Interviewer: Which surface of the target, a bacterial ABM domain-containing protein, does this minibinder cover?

Target: MVGFEILVKIEPEKRAEFLQAFEMFKQIDRQNDSRIDLELFEEVQGPNTFLWMEHWDNGESLSSYYSNNKFISMMGAIEVLGQLIHKRSFKISKENEHA

Starting binder: GTVYRSLDTGEEILIISPDQWFPIYSDGSESEPIDITVLDEISPKDYVFPPKSKEYAEALLEIIKKNPNKSIDDLIKEFEEYLKSQ

Predicted complex (target, then binder):
Amino acid sequence: MVGFEILVKIEPEKRAEFLQAFEMFKQIDRQNDSRIDLELFEEVQGPNTFLWMEHWDNGESLSSYYSNNKFISMMGAIEVLGQLIHKRSFKISKENEHA
Amino acid sequence: GTVYRSLDTGEEILIISPDQWFPIYSDGSESEPIDITVLDEISPKDYVFPPKSKEYAEALLEIIKKNPNKSIDDLIKEFEEYLKSQ
């Protein structure tokens, strides 16, 4: 399982616009079955700091997703409405998720 | 570490380091840590936004701004049509 996390700081006056854009992005992104989940978190001690996290079952599908116009649009929204703190991709062992 | 709360579910996660994070349940209990291998990390000074990212974002935001009384479904249709024309 692979994924990414994108940590962003959004300007306080742009919070509502960002959340609406992200909600639209979530609903229009009709990806195939390779995406496992998509979640937006907010830092509990830091309002307007958001963590966008996705998990995918394979790296090939994730690599293709980075070229998707919807993903690109959301990256652009981060640039316009705030700033990127970091972007990182990762691999997870499925055994760590066994419970 | 840093605690993040899901905007959809209210579920929390604790991130201690880039390589390790823990799901936290609403009662404050923790699950077993999740170990990750970082494959790629880009700081903001080195990140190059994708071509047309700003152009697409400005179109998205303009659709939202010009249509304050439309449903989210109608806004989605307009943006999907814009993207198809690109």
């Amino acid at each position: 399982m692979v994924g990414f996390e994108i940590l962003v700081k959004i300007e306080p006056e742009k919070r509502a616009e960002f959340l609406q854009a992200f909600e639209m992005f979530k609903q229009i992104d009709r990806q195939n079955d390779s995406r496992i989940d998509l979640e937006l978190f907010e830092e509990v001690q830091g309002p307007n700091t958001f963590l966008w996290m996705e998990h995918w079952d394979n790296g090939e599908s994730l690599s293709s997703y980075y070229s998707n116009n919807k993903f690109i649009s959301m990256m652009g929204a981060i640039e316009v409405l705030g700033q990127l703190i970091h972007k990182r991709s990762f691999k997870i062992s499925k055994e760590n998720e066994h419970a | 570490g840093t605690v993040y709360r899901s905007l959809d579910t209210g579920e929390e996660i604790l991130i201690i380091s880039p390589d390790q994070w823990f799901p936290i349940y609403s009662d404050g209990s923790e699950s077993e840590p999740i170990d990750i291998t970082v494959l790629d990390e880009i700081s903001p000074k080195d990140y190059v936004f994708p071509p047309k990212s700003k152009e697409y974002a400005e179109a998205l935001l303009e659709i939202i701004k010009k249509n304050p009384n439309k449903s989210i479904d109608d806004l989605i249709k307009e943006f999907e049509e814009y993207l198809k024309s690109q």

Designer: Two binder strands pair with target strands around Glu42 and Ser89, while two binder helices cover a largely nonpolar patch around the target's Met24. All structures and binding effects here are predictions from modelled interfaces, not measurements.

Interviewer: Substituted residues are the binder's, and their partners the target's. Round one is Val3Leu + Leu39Glu + Ile42Val + Pro51Ala. Leu39 rests against Phe90 and Lys91.

Designer: The predicted effect is neutral. Positions 3, 39 and 42 keep their backbone hydrogen bonds, which probably matter more than their side chains.

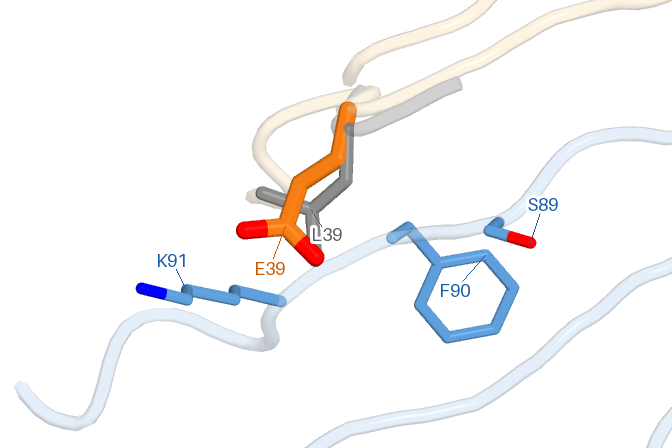
Leu39Glu beside Ser89, Phe90 and Lys91, with the old side chain gray, the new orange and target residues blue. Throughout, dashed lines are the polar contacts of just the one model drawn; the discussion ignores those that don't recur across predictions.

Interviewer: What about Tyr4Phe + Phe49Asn + Leu60His + Phe79Leu? Tyr4 hydrogen-bonds to Glu43, and Leu60 touches Ala21 and Met24.

Designer: Against the running best, still the start, the predicted effect is negative. Phe4 loses that bond. His60 adds hydrogen bonds, but burying a polar group there may be costly.

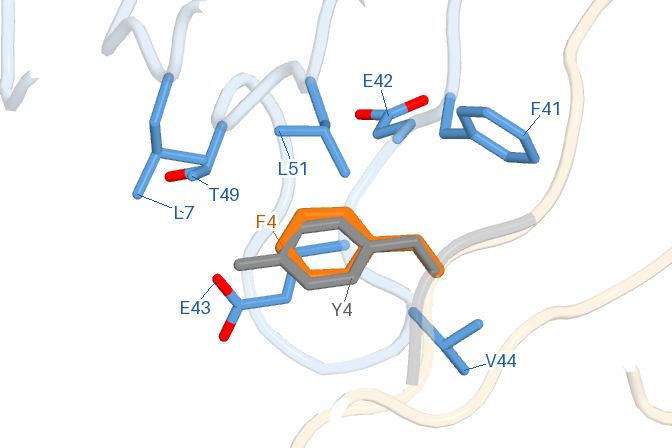
Tyr4Phe near target Leu7, Phe41, Glu43 and Leu51.

Interviewer: And Glu12Ala + Ile13Thr + Val38Phe + Leu83Val? Ile13 contacts Phe41, and Val38 contacts Arg88.

Designer: They have a negative predicted effect. Phe38 additionally reaches Phe90, but Thr13 only grazes Phe41, perhaps leaving that ring poorly covered.

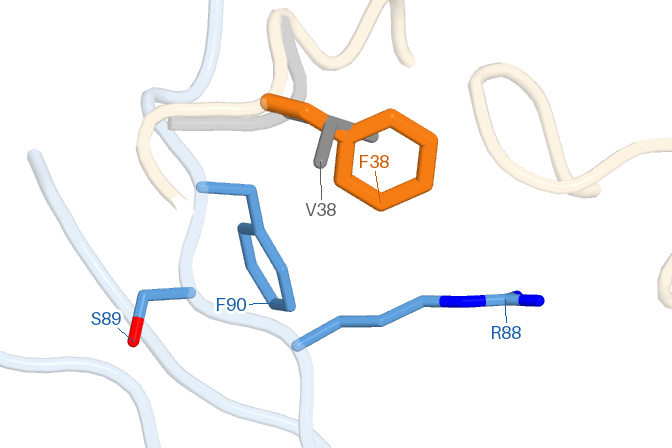
Val38Phe beside target Arg88 and Phe90.

Interviewer: Next is Arg5Lys + Ser6Asn + Glu32Asp + Glu41Pro. Ser6 hydrogen-bonds to Glu39, and Glu41 touches Arg88.

Designer: The prediction is essentially unchanged. Asn6 keeps the bond. Two backbone bonds beside Pro41 disappear, possibly offset by new contacts elsewhere.

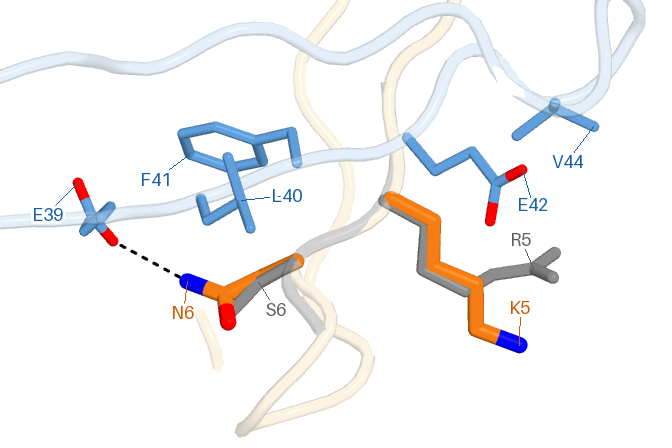
Arg5Lys + Ser6Asn near target Glu39, Phe41 and Glu42.

Interviewer: How about Arg5Tyr + Ile13Met + Ile42Val + Tyr56Trp? Arg5 pairs with Glu42, Ile13 meets Phe41, and Tyr56 lies against Asn69, Ile72 and Ser73.

Designer: The predicted effect is neutral. Tyr5 adds a bond to Glu42 while Met13 loses its contact, a possible trade. Trp56 keeps all three partners.

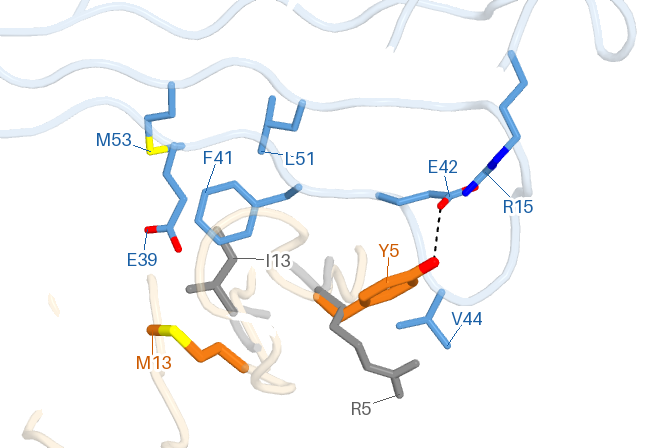
Arg5Tyr + Ile13Met near target Phe41, Glu42 and Val44.

Interviewer: Take Leu39Lys + Ile64Val + Leu75Pro + Leu83His. Ile64 and Leu75 both cover Met24.

Designer: Here the predicted effect is negative. Their replacements still touch Met24, but binder Ile72 loses it. Proline may distort the helix they help anchor.

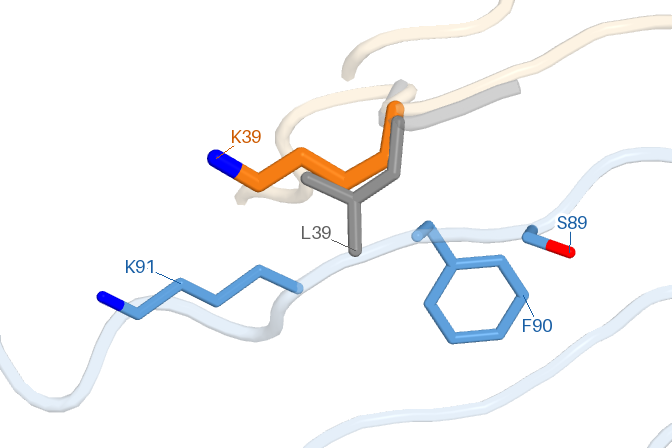
Leu39Lys beside target Phe90 and Lys91.

Interviewer: What of Ser6Asp + Ile15Arg + Thr37Gly + Leu60Phe? Ser6 bonds to Glu39, and Leu60 meets Ala21 and Met24.

Designer: The predicted effect comes out negative. Arg15 gains a salt bridge to Glu5 and Phe60 reaches Phe25, but Asp6 now faces Glu39 and Arg15 approaches Arg88, suggesting charge repulsion.

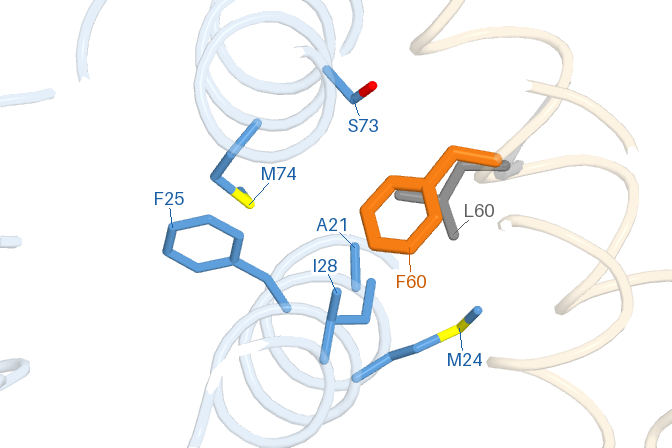
Leu60Phe near target Ala21, Met24 and Phe25.

Interviewer: Now Arg5Gln + Pro51Arg + Tyr56Pro + Ile76Glu. Tyr56 covers Asn69, Ile72 and Ser73; Ile76 covers Met24, Gln27 and Ile28.

Designer: The predicted effect is strongly negative. Pro56 merely brushes Ser73, and Glu76 loses Met24. A helical proline and a charge beside nonpolar Ile28 are both plausible causes.

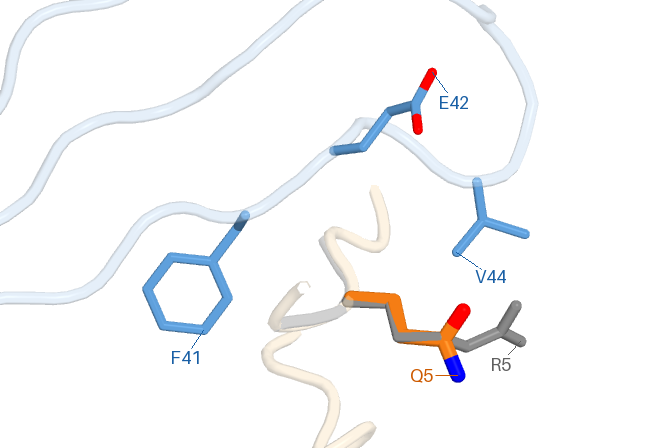
Arg5Gln near target Glu42 and Val44.

Interviewer: And Asp8Gly + Tyr47Leu + Tyr56Trp + Leu83Ser? Asp8 forms a salt bridge with Lys26, Tyr47 touches Met75, Leu84 and Lys87, and Leu83 touches Asn69.

Designer: A large negative effect is predicted. The bridge vanishes, Leu47 keeps only Leu84, and Ser83 hardly reaches Asn69. These losses probably add up.

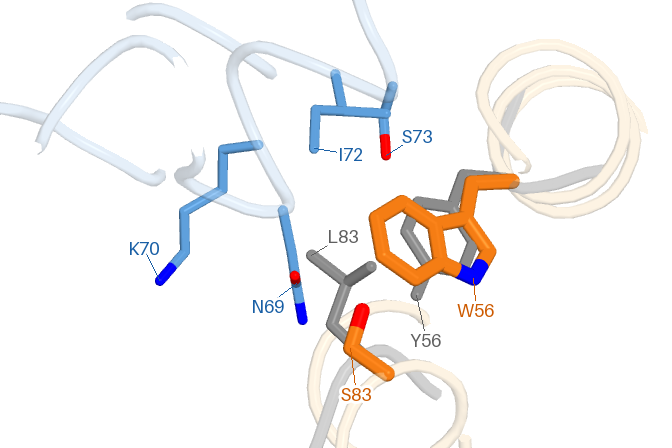
Tyr56Trp + Leu83Ser near target Asn69, Ile72 and Ser73.

Interviewer: Consider Val3Ile + Glu11Lys + Thr37Gly + Ile42Pro. The backbones at 3, 37 and 42 bond to Val44, Lys91 and Lys87.

Designer: The predicted effect is neutral. Ile3 and Gly37 keep their bonds. Pro42 loses its own, but a new salt bridge from binder Glu41 to Lys87 may compensate.

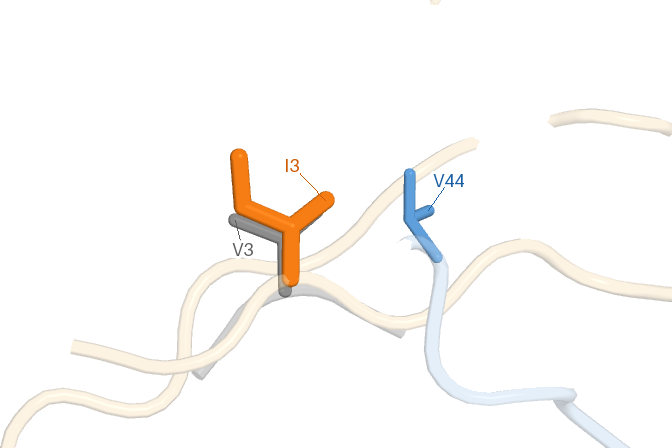
Val3Ile beside target Val44.

Interviewer: What about Leu7Ala + Thr37Tyr + Ile42Glu + Tyr47Phe? Binder Leu7 touches Leu40 and Phe50, and Tyr47 spans Met75, Leu84 and Lys87.

Designer: No real change is predicted. Ala7 loses its packing, but backbone pairing survives and Phe47 retains Met75 and Leu84, so the ring may suffice.

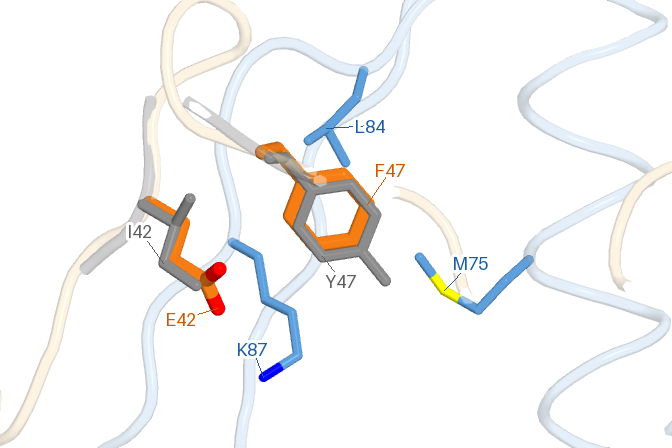
Tyr47Phe + Ile42Glu near target Met75, Leu84 and Lys87.

Interviewer: Then Tyr4Lys + Leu7Met + Asp40Pro + Pro50Trp. Tyr4 contacts target Leu7, Phe41, Glu43 and Leu51; Asp40 pairs with Ser89.

Designer: The predicted effect is sharply negative. Lys4 forms a salt bridge with Glu43 but loses target Leu7. Pro40, lacking an amide hydrogen, gives up its pairing, and neighboring contacts go too, likely outweighing gains by Met7 and Trp50.

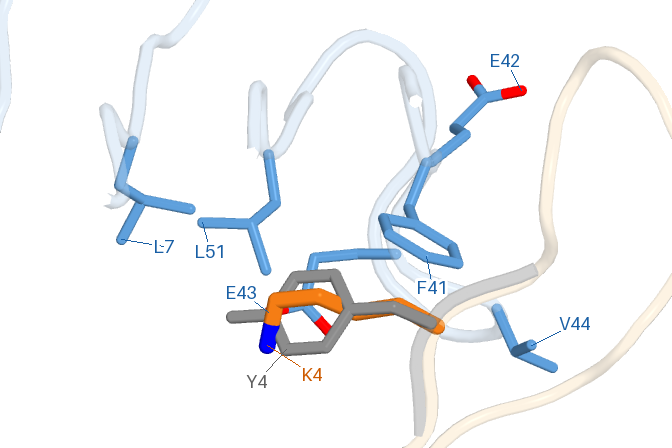
Tyr4Lys near target Leu7, Phe41, Glu43 and Leu51.

Interviewer: How does Asp40Ser + Phe49Arg + Leu61Glu + Leu75Phe fare? Phe49 touches Met75 and Glu79, and Leu61 touches Glu17, Val80 and Leu81.

Designer: Its predicted effect is strongly negative, despite salt bridges from Arg49 to Glu79 and Glu61 to Lys14. Glu61 abandons Val80 and Leu81 and sits near Glu17, probably a poor exchange.

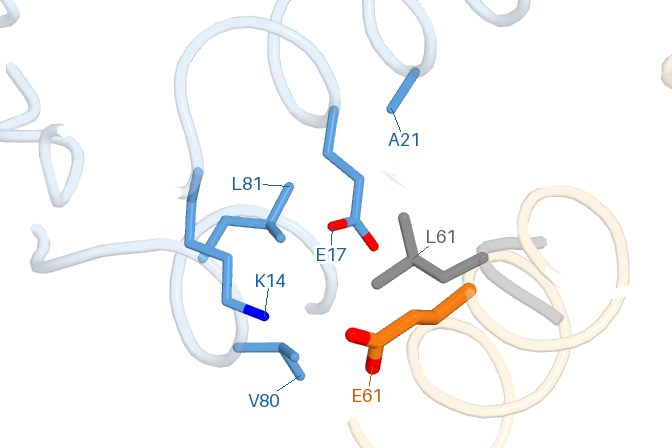
Leu61Glu near target Lys14, Glu17, Val80 and Leu81.

Interviewer: Next is Val3Leu + Ile42Thr + Phe49Pro + Ala57Gly. Phe49 meets Met75 and Glu79, and Ala57 meets Gly76 and Ala77.

Designer: The predicted effect is positive, making this the running best. Pro49 and Gly57 touch less, yet binder Ser53 gains Glu79, Leu61 gains Ala77 and Glu80 gains Lys70. Smaller residues may let the helices settle differently.

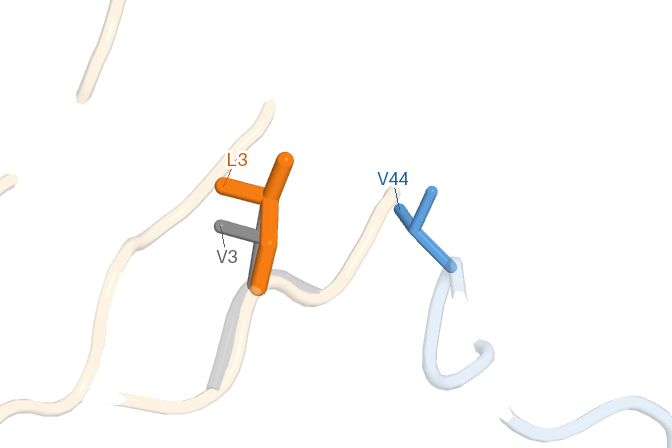
Val3Leu beside target Val44.

Interviewer: On that design, Trp21Tyr + Asp35Glu + Glu41Lys + Pro44Gly? Trp21 touches Met53 and Phe90, Asp35 grazes Ser93, Glu41 bridges to Arg88, and Pro44 touches Ile85.

Designer: These have a positive predicted effect and carry forward. The salt bridge goes, but Tyr21 bonds to His55, while Glu35 and Gly44 add backbone bonds to Ser93 and Ile85. Longer strand pairing is a likely reason.

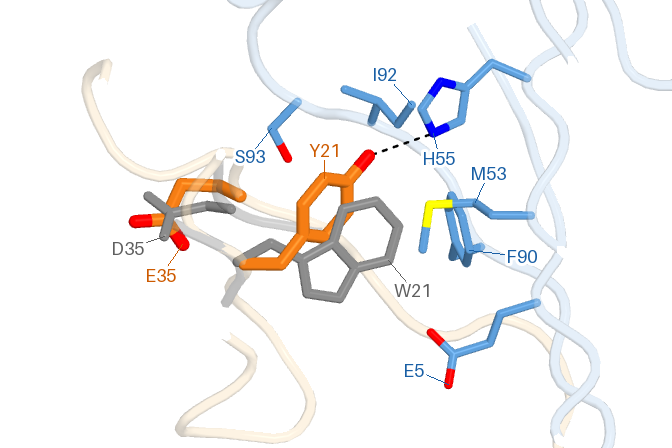
Trp21Tyr + Asp35Glu near target Met53, His55 and Ser93.

Interviewer: And Ile15Tyr + Pro23Leu + Ser53Ala + Glu55Lys? Ile15 skims Glu5 and Leu51, Ser53 bonds to Glu79, and the others make no steady contact.

Designer: The predicted effect is positive, so all four join the running best. Ala53 loses its bond, as does binder Tyr21. However, Tyr15 bonds to Glu5 and binder Asp19 bridges to Arg88, which may outweigh that.

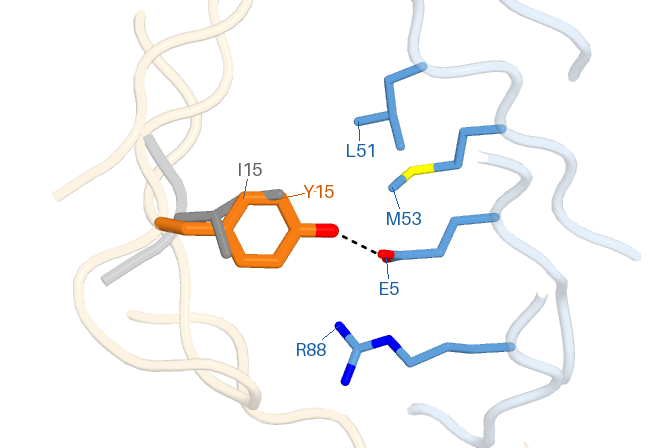
Ile15Tyr near target Glu5, Leu51 and Arg88.

Interviewer: What about Tyr21Asp + Glu32Tyr + Leu39Ile + Tyr56Phe? Tyr21 now only brushes Met53, His55 and Ile92; Leu39 touches Phe90 and Lys91.

Designer: The predicted effect is negative. Ile39 and Phe56 keep their partners, but Asp21 has none. Binder Ile13 loses Met53 and Asp19 loses Arg88, so the ring at 21 perhaps supports its neighbors.

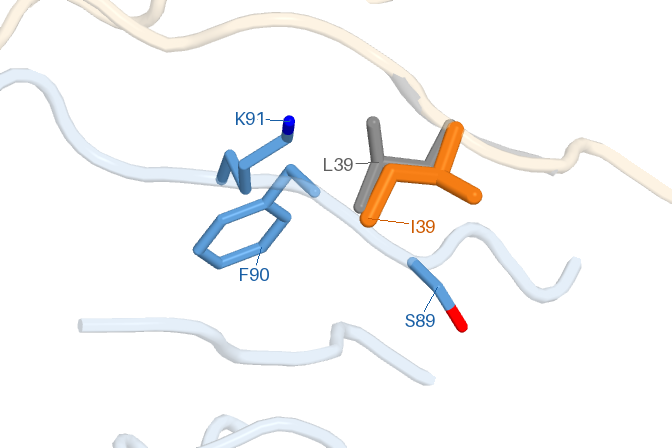
Leu39Ile beside target Ser89, Phe90 and Lys91.

Interviewer: Take Arg5Tyr + Ser6Asn + Lys41Pro + Pro51Lys. Arg5 pairs with Glu42, Ser6 bonds to Glu39, and Lys41 touches Arg88.

Designer: The predicted effect is neutral. Tyr5 and Asn6 keep those bonds. Two backbone bonds beside Pro41 disappear, and the contacts don't clearly explain the tolerance.

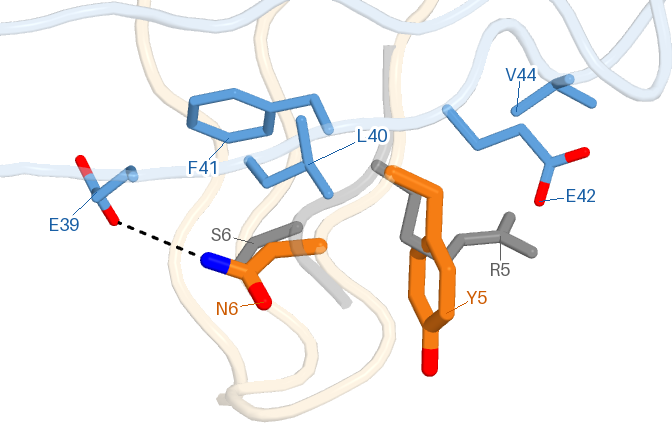
Arg5Tyr + Ser6Asn near target Glu39, Glu42 and Val44.

Interviewer: And Leu3Ile + Tyr15Leu + Lys41Pro + Ala53Ser? Leu3 touches Val44, Tyr15 bonds to Glu5, Lys41 touches Arg88, and Ala53 grazes Ile72.

Designer: A negative effect is predicted. Ser53 regains Glu79, but Leu15 loses Glu5 and binder Asp19 loses Arg88. Since Ile3 and Pro41 appear in neutral rounds, position 15 is a reasonable suspect.

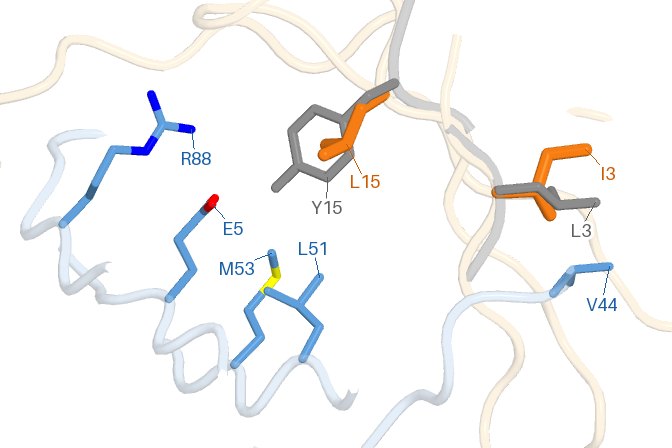
Leu3Ile + Tyr15Leu near target Glu5, Val44 and Arg88.

Interviewer: Which design is best overall?

Designer: The one from round sixteen, which also carries the substitutions of rounds fourteen and fifteen. Its predicted effect relative to the start is strongly positive, with a confidently modelled interface.

Final binder: GTLYRSLDTGEEILYISPDQYFLIYSDGSESEPIEITVLDKTSGKDYVPPPKAKKYGEALLEIIKKNPNKSIDDLIKEFEEYLKSQ

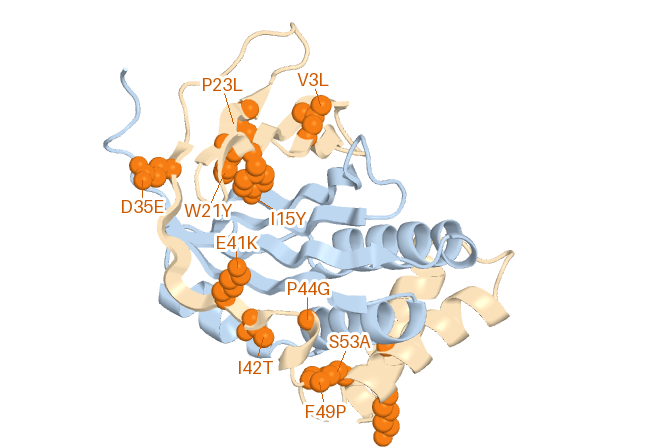
The final complex, with the target pale blue, the binder pale orange and changed side chains as orange spheres.

Interviewer: So what does this target want?

Designer: The predictions favor backbone pairing along both strands: binder positions 3, 5 and 7 with target Val44, Glu42 and Leu40, and 37, 39, 40, 42 and 44 with the stretch from Ile85 to Lys91. Several of these, notably 3, 5, 37 and 42, accept varied side chains.

They also favor aromatic rings at binder positions 4, 21, 47 and 56, tyrosine at 15 facing target Glu5, and a neutral hydrogen-bonding residue at 6. Nonpolar side chains suit 60, 61, 64, 72, 75, 76 and 79, covering target Met24, Ile28 and Val80, with small residues nearby at 53 and 57.

They disfavor proline at binder positions 40, 56 and 75, acid at 6, and trading nonpolar contact for charge at 4, 61 or 76, even when a salt bridge forms. Because substitutions come in groups, each individual preference remains an inference.